Mutating a nanobody against a glutamine amidotransferase domain

The surface this nanobody covers combines a helix bearing aromatic, aliphatic and charged side chains with a largely hydrophobic patch of strands and loops. It belongs to a glutamine amidotransferase domain-containing protein from Candidatus Rokubacteria bacterium.

Target sequence: MDKICILDMGSQYTHLIARRIREHGVYSEILPNNISIDELKRHKPIGIILSGGPSSVYEEKSPQLTEDFFTYTKKEKIPVLGICYGLHLIIHQ

Starting nanobody: QVKLQESGGGLVQPGESLTLSCAVSVRLLGLLAYGWYRQAPGKQREMVASIILGVLIVYLDSVKGRFTVSRDNTKNTVKLQMNSLKPEDTAIYYCNAWRIEDSSFGLYWGQGTQVTVSS

Backbone model:
Amino acid sequence: MDKICILDMGSQYTHLIARRIREHGVYSEILPNNISIDELKRHKPIGIILSGGPSSVYEEKSPQLTEDFFTYTKKEKIPVLGICYGLHLIIHQ
Amino acid sequence: QVKLQESGGGLVQPGESLTLSCAVSVRLLGLLAYGWYRQAPGKQREMVASIILGVLIVYLDSVKGRFTVSRDNTKNTVKLQMNSLKPEDTAIYYCNAWRIEDSSFGLYWGQGTQVTVSS
């Protein structure tokens, strides 16, 4: 079953994104930003969305990704789309 | 703003082929999803083919095996190859894109191009 995982990085649009993907007939699941890589692998995602909001990397309590996240996605060749703060994390990793 | 411009529609006979093309004003790699919808007279608009995250392709069941969506990330174009056309494929075909930015969620449509398959 093809699944797109959405990591909730604080975007007010996270649930809207999940709903829109489901309207295309694609299964999606919202997961916490700090999900372990072992747990993320169990979801077997074909794509990952980093759903970032107005928080910035400079805010003290901004959401962060698990340390080996990009190592995992690059090794498995999983496409990652960053939105807002999520795009910033991709660029600054 | 994302601007979408369709071309390639026309009048054809059953069994013939058409290629629709859509020029997109932004890079395709930054879009959550893009592709083609259609609307026949008196019916609701329906998804025909979509590319999601650049890798997942979804088709309307009735066009599987006959239609192929593709894209060119260098030219920012999306194409729909329509083979073995049937009268029930008659509709206005719209290029569509989903773009999500910092403070906005955008669903963008082209003007549409008419495809008519005469029996």
């Amino acid at each position: 079953m093809d699944k797109i995982c959405i990591l909730d990085m604080g975007s007010q649009y996270t649930h809207l994104i999940a709903r829109r993907i489901r309207e295309h007939g694609v299964y999606s699941e919202i997961l916490p930003n700090n999900i372990s890589i072992d747990e993320l692998k169990r979801h077997k995602p074909i794509g990952i969305i980093l759903s970032g909001g107005p928080s910035s990397v400079y805010e003290e309590k901004s959401p962060q990704l698990t340390e080996d996240f990009f190592t995992y996605t690059k090794k498995e060749k999983i496409p990652v789309l960053g939105i807002c703060y999520g795009l910033h994390l991709i660029i600054h990793q | 703003q994302v601007k979408l411009q369709e071309s390639g529609g026309g009048l054809v006979q059953p069994g013939e082929s058409l290629t629709l093309s859509c020029a997109v004003s932004v890079r395709l790699l930054g879009l959550l999803a893009y592709g083609w919808y259609r609307q026949a007279p008196g019916k609701q608009r329906e998804m025909v083919a979509s590319i999601i995250l650049g890798v997942l392709i979804v088709y309307l069941d009735s066009v599987k095996g006959r239609f192929t969506v593709s894209r060119d990330n260098t030219k920012n174009t999306v194409k729909l190859q329509m083979n073995s056309l049937k009268p029930e494929d008659t509709a206005i075909y719209y290029c569509n894109a989903w773009r999500i930015e910092d403070s906005s969620f955008g669903l963008y449509w082209g003007q549409g191009t008419q495809v008519t398959v005469s029996s």

All structures and binding changes here are computational predictions, not observations. Residues are numbered sequentially along each chain rather than by an antibody scheme. Every mutation is in the binder, within its three binding loops, CDR1 to CDR3, and each candidate is built on and compared with the best design so far.

1. Suppose Leu31→Gln/Ile100→Leu is introduced. What happens to binding? Result: Predicted binding decreases, and the starting design stays. Leu31 in CDR1 only grazes target Leu81, while Ile100 in CDR3 rests against target Ile17 and Ile83. Glutamine adds polarity and leucine moves a branch point, but the candidate cannot be placed reliably, so neither change can be singled out.

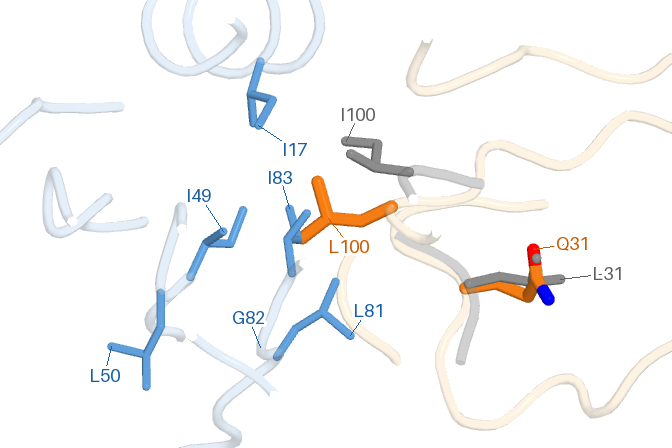
Leu31→Gln/Ile100→Leu overlaid on the earlier pose, with old side chains gray, new ones orange, and target residues, including Ile17, Leu81 and Ile83, blue. Here and below, any dashes link polar atoms that lie close in one sampled model; some don't hold up in repeat predictions, and the text doesn't count them.

2. If Gly30→Lys/Leu56→Phe goes into the binder, is the complex more or less stable? Result: Less stable in the model, so both are dropped. Gly30 in CDR1 lies at the edge of target Leu81, and Leu56 in CDR2 meets target Val26 and Ile46. A charge or a broad ring may fit these nonpolar spots poorly, though there is no dependable structure to check.

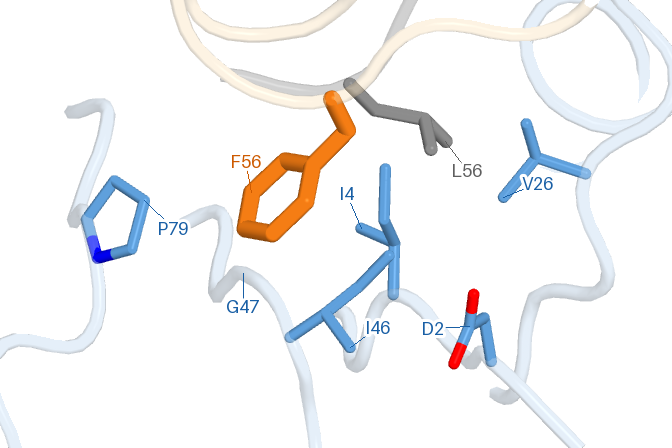
Leu56→Phe near target Ile4, Val26 and Ile46.

3. Is Trp98→Phe worth making? Result: Probably not; binding is predicted to fall. Trp98 in CDR3 lies against Arg20 of the target helix. The candidate's pose is uncertain, but phenylalanine plausibly offers too little aromatic surface there. Tryptophan stays.

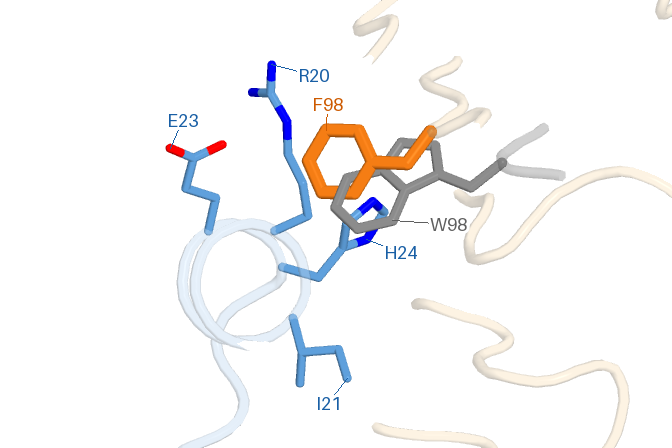
Trp98→Phe beside target Arg20, Ile21 and His24.

4. Does Ser103→Asp enhance binding? Result: No, predicted binding is essentially unaltered, and serine is retained. Both residues hydrogen-bond to target Tyr13 through the CDR3 backbone, which may explain why the side chain matters little.

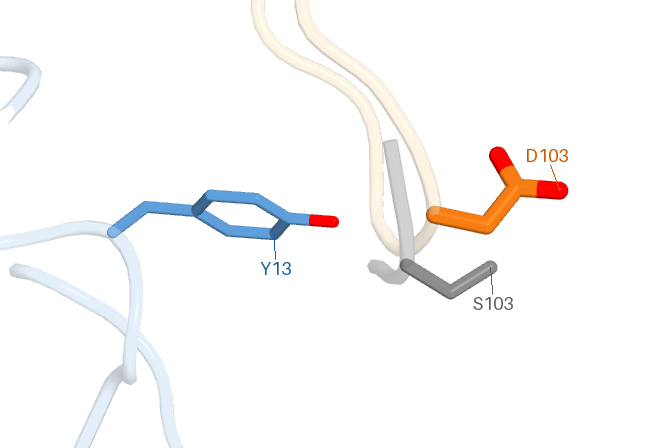
Ser103→Asp beside target Tyr13.

5. What happens to binding with Glu101→Thr/Phe105→Tyr? Result: Predicted binding increases, making this the best design so far. In CDR3, Glu101 has no consistent partner, whereas threonine brushes target Tyr13 and Ile83. Tyr105 preserves the ring's contacts with target Tyr13 and Leu16 and adds a hydrogen bond to target Arg20. Binder Trp98 also reaches target Ile21, while binder Ser50 loses its hydrogen bond to target His24. Either mutation, or both, could account for the gain.

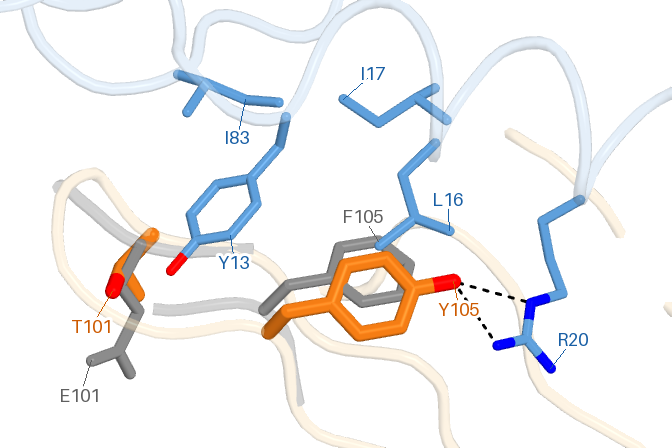
Glu101→Thr/Phe105→Tyr with target Tyr13, Leu16, Arg20 and Ile83.

6. Would Leu53→Arg/Tyr105→Leu make the complex more or less stable? Result: Much less stable, by prediction, and the pair is discarded. Leu53 in CDR2 nestles among target Ile4, Gly47, Ile49 and Leu81, where burying a charge is probably costly. Replacing Tyr105 also removes its ring and hydroxyl from beside the target helix. No trustworthy pose emerges, and the two effects cannot be separated.

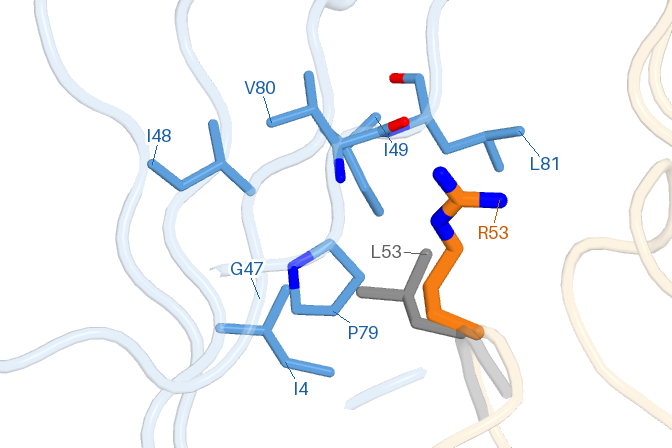
Leu53→Arg overlaid on the earlier pose, among target Ile4, Gly47, Ile49 and Leu81.

7. Is Ile52→Phe/Ser104→Pro worthwhile? Result: Not for binding; little change is expected, and neither is kept. In CDR2, Phe52 adds target Ile4 and Val26 to isoleucine's contact with His24. In CDR3, Pro104 meets target Tyr13 more fully than serine does. Other contacts form too, but binder Leu53, Asp102 and Tyr105 lose target Ile49, Cys84 and Tyr13 respectively, so gains and losses may cancel.

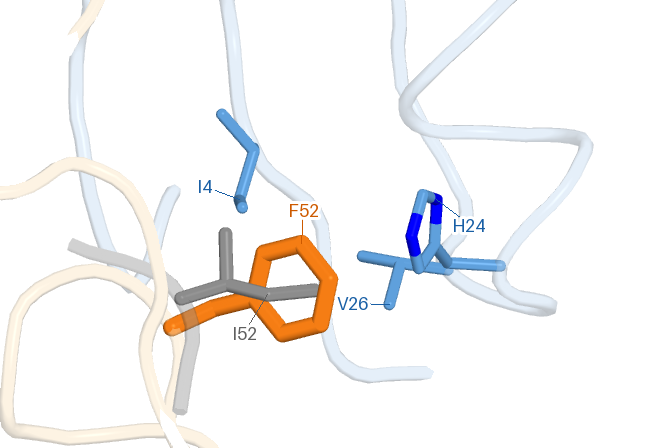
Ile52→Phe with target Ile4, His24 and Val26.

8. Does the Asp102→Tyr/Ser103→Asn candidate bind better? Result: No, computed binding is about the same, so it is set aside. Tyrosine sits against target Cys84 as aspartate does. Asn103 turns a light touch on target Tyr13 into a backbone hydrogen bond, and binder Ser104 adds another. This stretch of CDR3 seems tolerant, and the extra bonds bring no evident benefit.

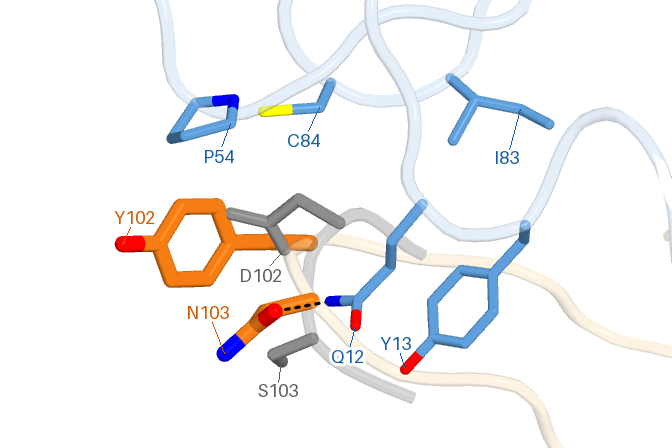
Asp102→Tyr/Ser103→Asn near target Gln12, Tyr13 and Cys84.

9. Suppose the binder receives Leu32→Asn/Leu56→Gly. How does binding respond? Result: Predicted binding drops sharply, and both leucines stay. Leu32 in CDR1 covers target Ile49 and Leu81, while Leu56 meets target Asp2, Val26 and Ile46. A polar amide at one site and no side chain at the other probably strip away hydrophobic packing, although the model settles on no clear arrangement.

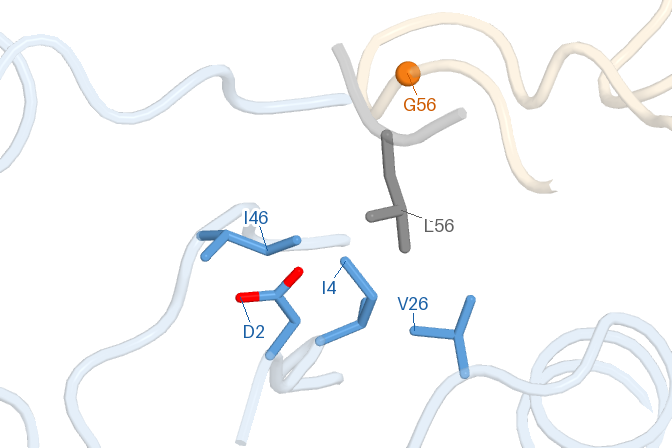
Leu56→Gly with target Asp2, Ile4, Val26 and Ile46.

10. With Trp98→Phe in the current design, is the complex more or less stable? Result: Less stable, the model predicts, and the mutation is dropped. Tryptophan now spans target Ile17, Arg20, Ile21 and His24, while phenylalanine reaches only the first two. Other binder residues pick up the remaining pair, but CDR2 loses contacts with target Asp2, Ile4 and Val26. The larger ring system appears hard to replace.

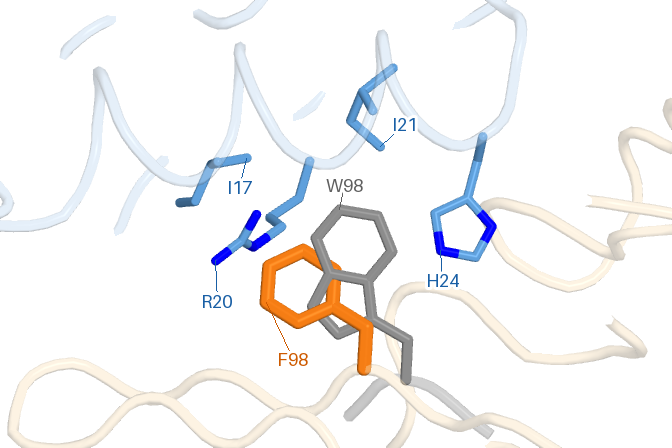
Trp98→Phe against target Ile17, Arg20, Ile21 and His24.

11. Is Leu56→Met worth adopting? Result: Probably not; weaker binding is predicted, so leucine remains. Methionine is also hydrophobic, but it is unbranched and more flexible, and may fill leucine's place by target Asp2, Val26 and Ile46 less snugly. Without a reliable pose, that explanation is tentative.

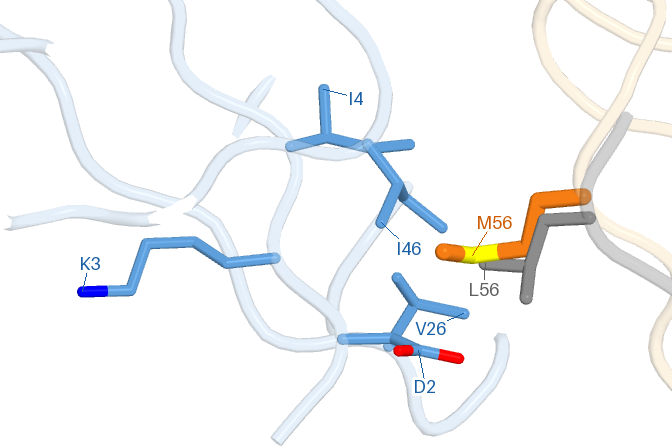
Leu56→Met near target Asp2, Val26 and Ile46.

12. Does Ile100→Val enhance binding? Result: Yes, predicted binding improves, and valine is carried forward. Though one carbon smaller, it keeps the contacts with target Tyr13, Ile17 and Ile83. Binder Leu32, Thr101 and Asp102 gain contacts with target Ile17, Cys84 and Gly52 respectively, suggesting that the trimmed side chain lets its neighbours settle closer.

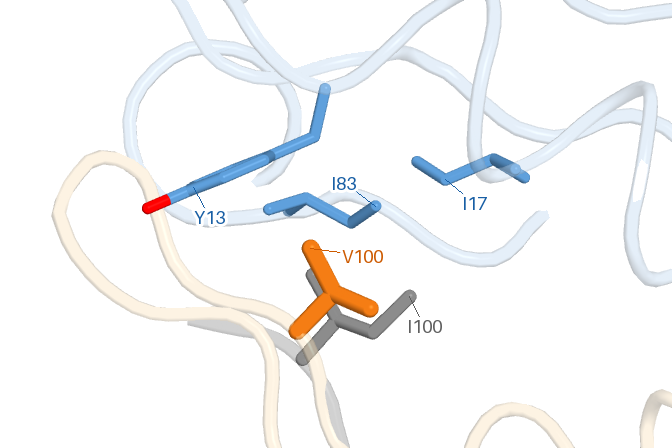
Ile100→Val among target Tyr13, Ile17 and Ile83.

13. What does introducing Ile52→Val/Tyr105→Asn do to binding? Result: Binding decreases in the model, and neither is retained. Val52 still touches target His24. Asn105 keeps target Tyr13 and Leu16 and makes a hydrogen bond to target Arg20, which Tyr105 lacks at this stage. However, binder Thr101 and Asp102 lose contacts with target Cys84, Gly52 and Gly53. Those losses may outweigh the new bond, and either mutation could be responsible.

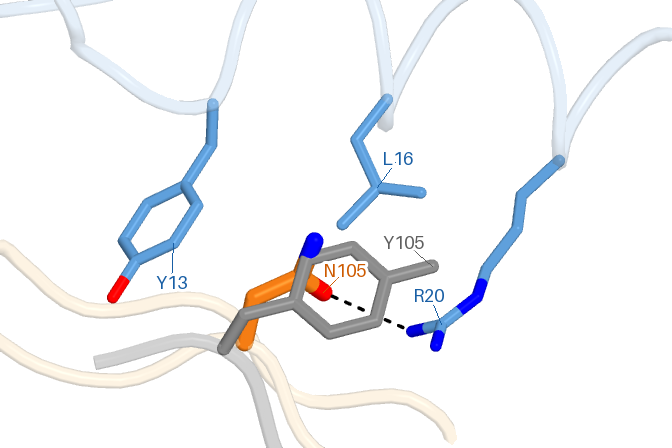
Tyr105→Asn with target Tyr13, Leu16 and Arg20.

14. If Leu56→Ile goes in, is the complex more or less stable? Result: More stable, by prediction, and this becomes the best design so far. Isoleucine keeps target Ile46 and trades Val26 for Ile4 and Pro79. Binder Leu53 gives up target Ile4, while binder Met47 gains target His24. Branching nearer the backbone seems to match this hydrophobic patch better.

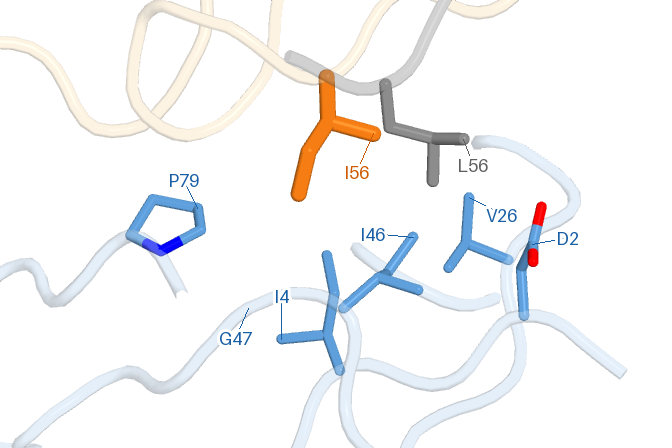
Leu56→Ile among target Ile4, Val26, Ile46 and Pro79.

15. Is Trp98→Phe worth making alongside binder Val100 and Ile56? Result: Probably not; a large fall in binding is predicted, and tryptophan stays. The smaller ring again holds target Ile17 and Arg20 but cedes Ile21 and His24 to other binder residues. Hydrogen bonds from binder Tyr37 to target Arg20 and from binder Ser104 to target Tyr13 also disappear, perhaps deepening the loss.

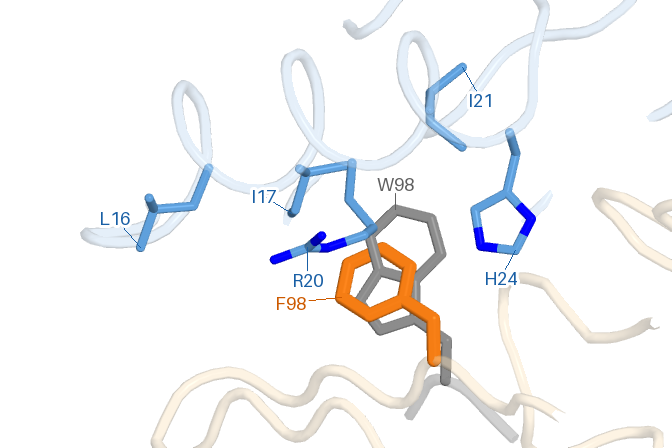
Trp98→Phe beside target Leu16, Ile17, Arg20, Ile21 and His24.

16. Does Leu53→His strengthen binding? Result: No, it greatly reduces predicted binding and is rejected. Leucine lies on target Gly47, Ile49 and Leu81. Histidine keeps the latter two, adds target Ile48, Pro79 and Val80, and hydrogen-bonds to the Ile48 backbone. Burying a polar ring probably costs more than these contacts return, and CDR3 also loses links to target Gly53 and Cys84.

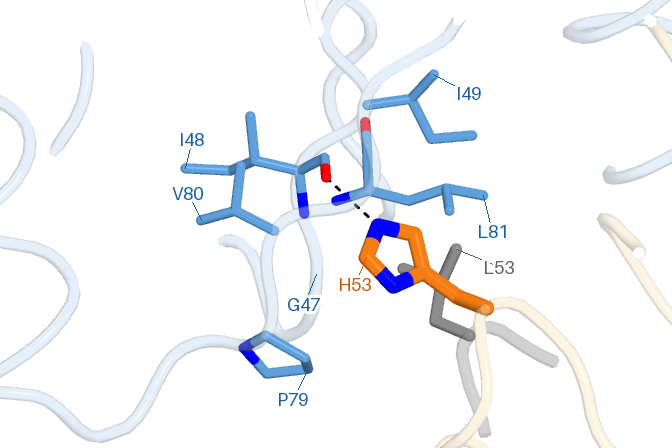
Leu53→His with target Ile48, Ile49, Pro79 and Leu81.

17. Suppose Thr101→Tyr is introduced. What happens to binding? Result: Computed binding falls steeply, so threonine remains. Threonine rests on target Cys84, whereas tyrosine merely skims target Ile83. Binder Tyr37, Ser50 and Asp102 lose hydrogen bonds to target Arg20, His24 and Gly53 respectively, suggesting that the bulky ring disturbs the wider fit.

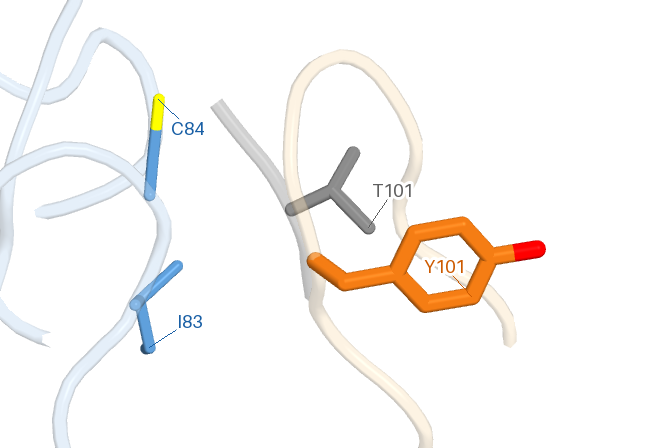
Thr101→Tyr near target Ile83 and Cys84.

18. Would Val55→Ala leave the complex more or less stable? Result: More stable in the model, and alanine is kept. This CDR2 position touches target Pro79 either way, and binder Leu53 now reaches it too, perhaps because there is more room. Yet binder Met47 and Ser50 lose target His24, and binder Thr101 loses target Cys84, so the contacts do not fully explain the gain.

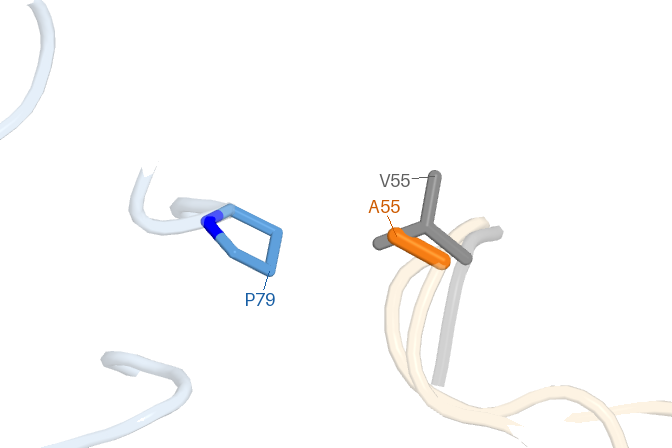
Val55→Ala beside target Pro79.

The best design overall is candidate 18, which carries Val55→Ala/Leu56→Ile/Ile100→Val/Glu101→Thr/Phe105→Tyr. It is predicted to bind far better than the starting nanobody, and its interface is modelled with confidence.

Final sequence: QVKLQESGGGLVQPGESLTLSCAVSVRLLGLLAYGWYRQAPGKQREMVASIILGAIIVYLDSVKGRFTVSRDNTKNTVKLQMNSLKPEDTAIYYCNAWRVTDSSYGLYWGQGTQVTVSS

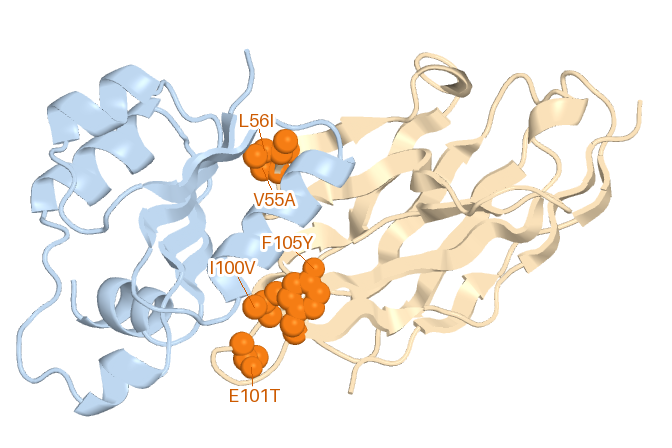
The final complex, with the target pale blue, the binder pale orange and the mutated side chains as orange spheres.

Over this target's strands and adjoining loops, the predictions favor aliphatic binder residues: leucine at 32 and 53 against target Ile49 and Leu81, a small alanine at 55 beside target Pro79, and isoleucine at 56 against target Ile4, Ile46 and Pro79. Along the helix, they favor tryptophan at 98, spanning target Ile17 to His24, and a compact valine at 100. Binder Thr101 and Tyr105 are supported as a pair, with the tyrosine covering target Tyr13 and Leu16, while binder positions 102 to 104 appear more permissive.

The predictions argue against polar or charged residues on the hydrophobic patch, especially at binder position 53, and against methionine at 56, phenylalanine at 98 and a bulky ring at 101. On this surface, a closely fitted nonpolar side chain appears to count for more than an added hydrogen bond.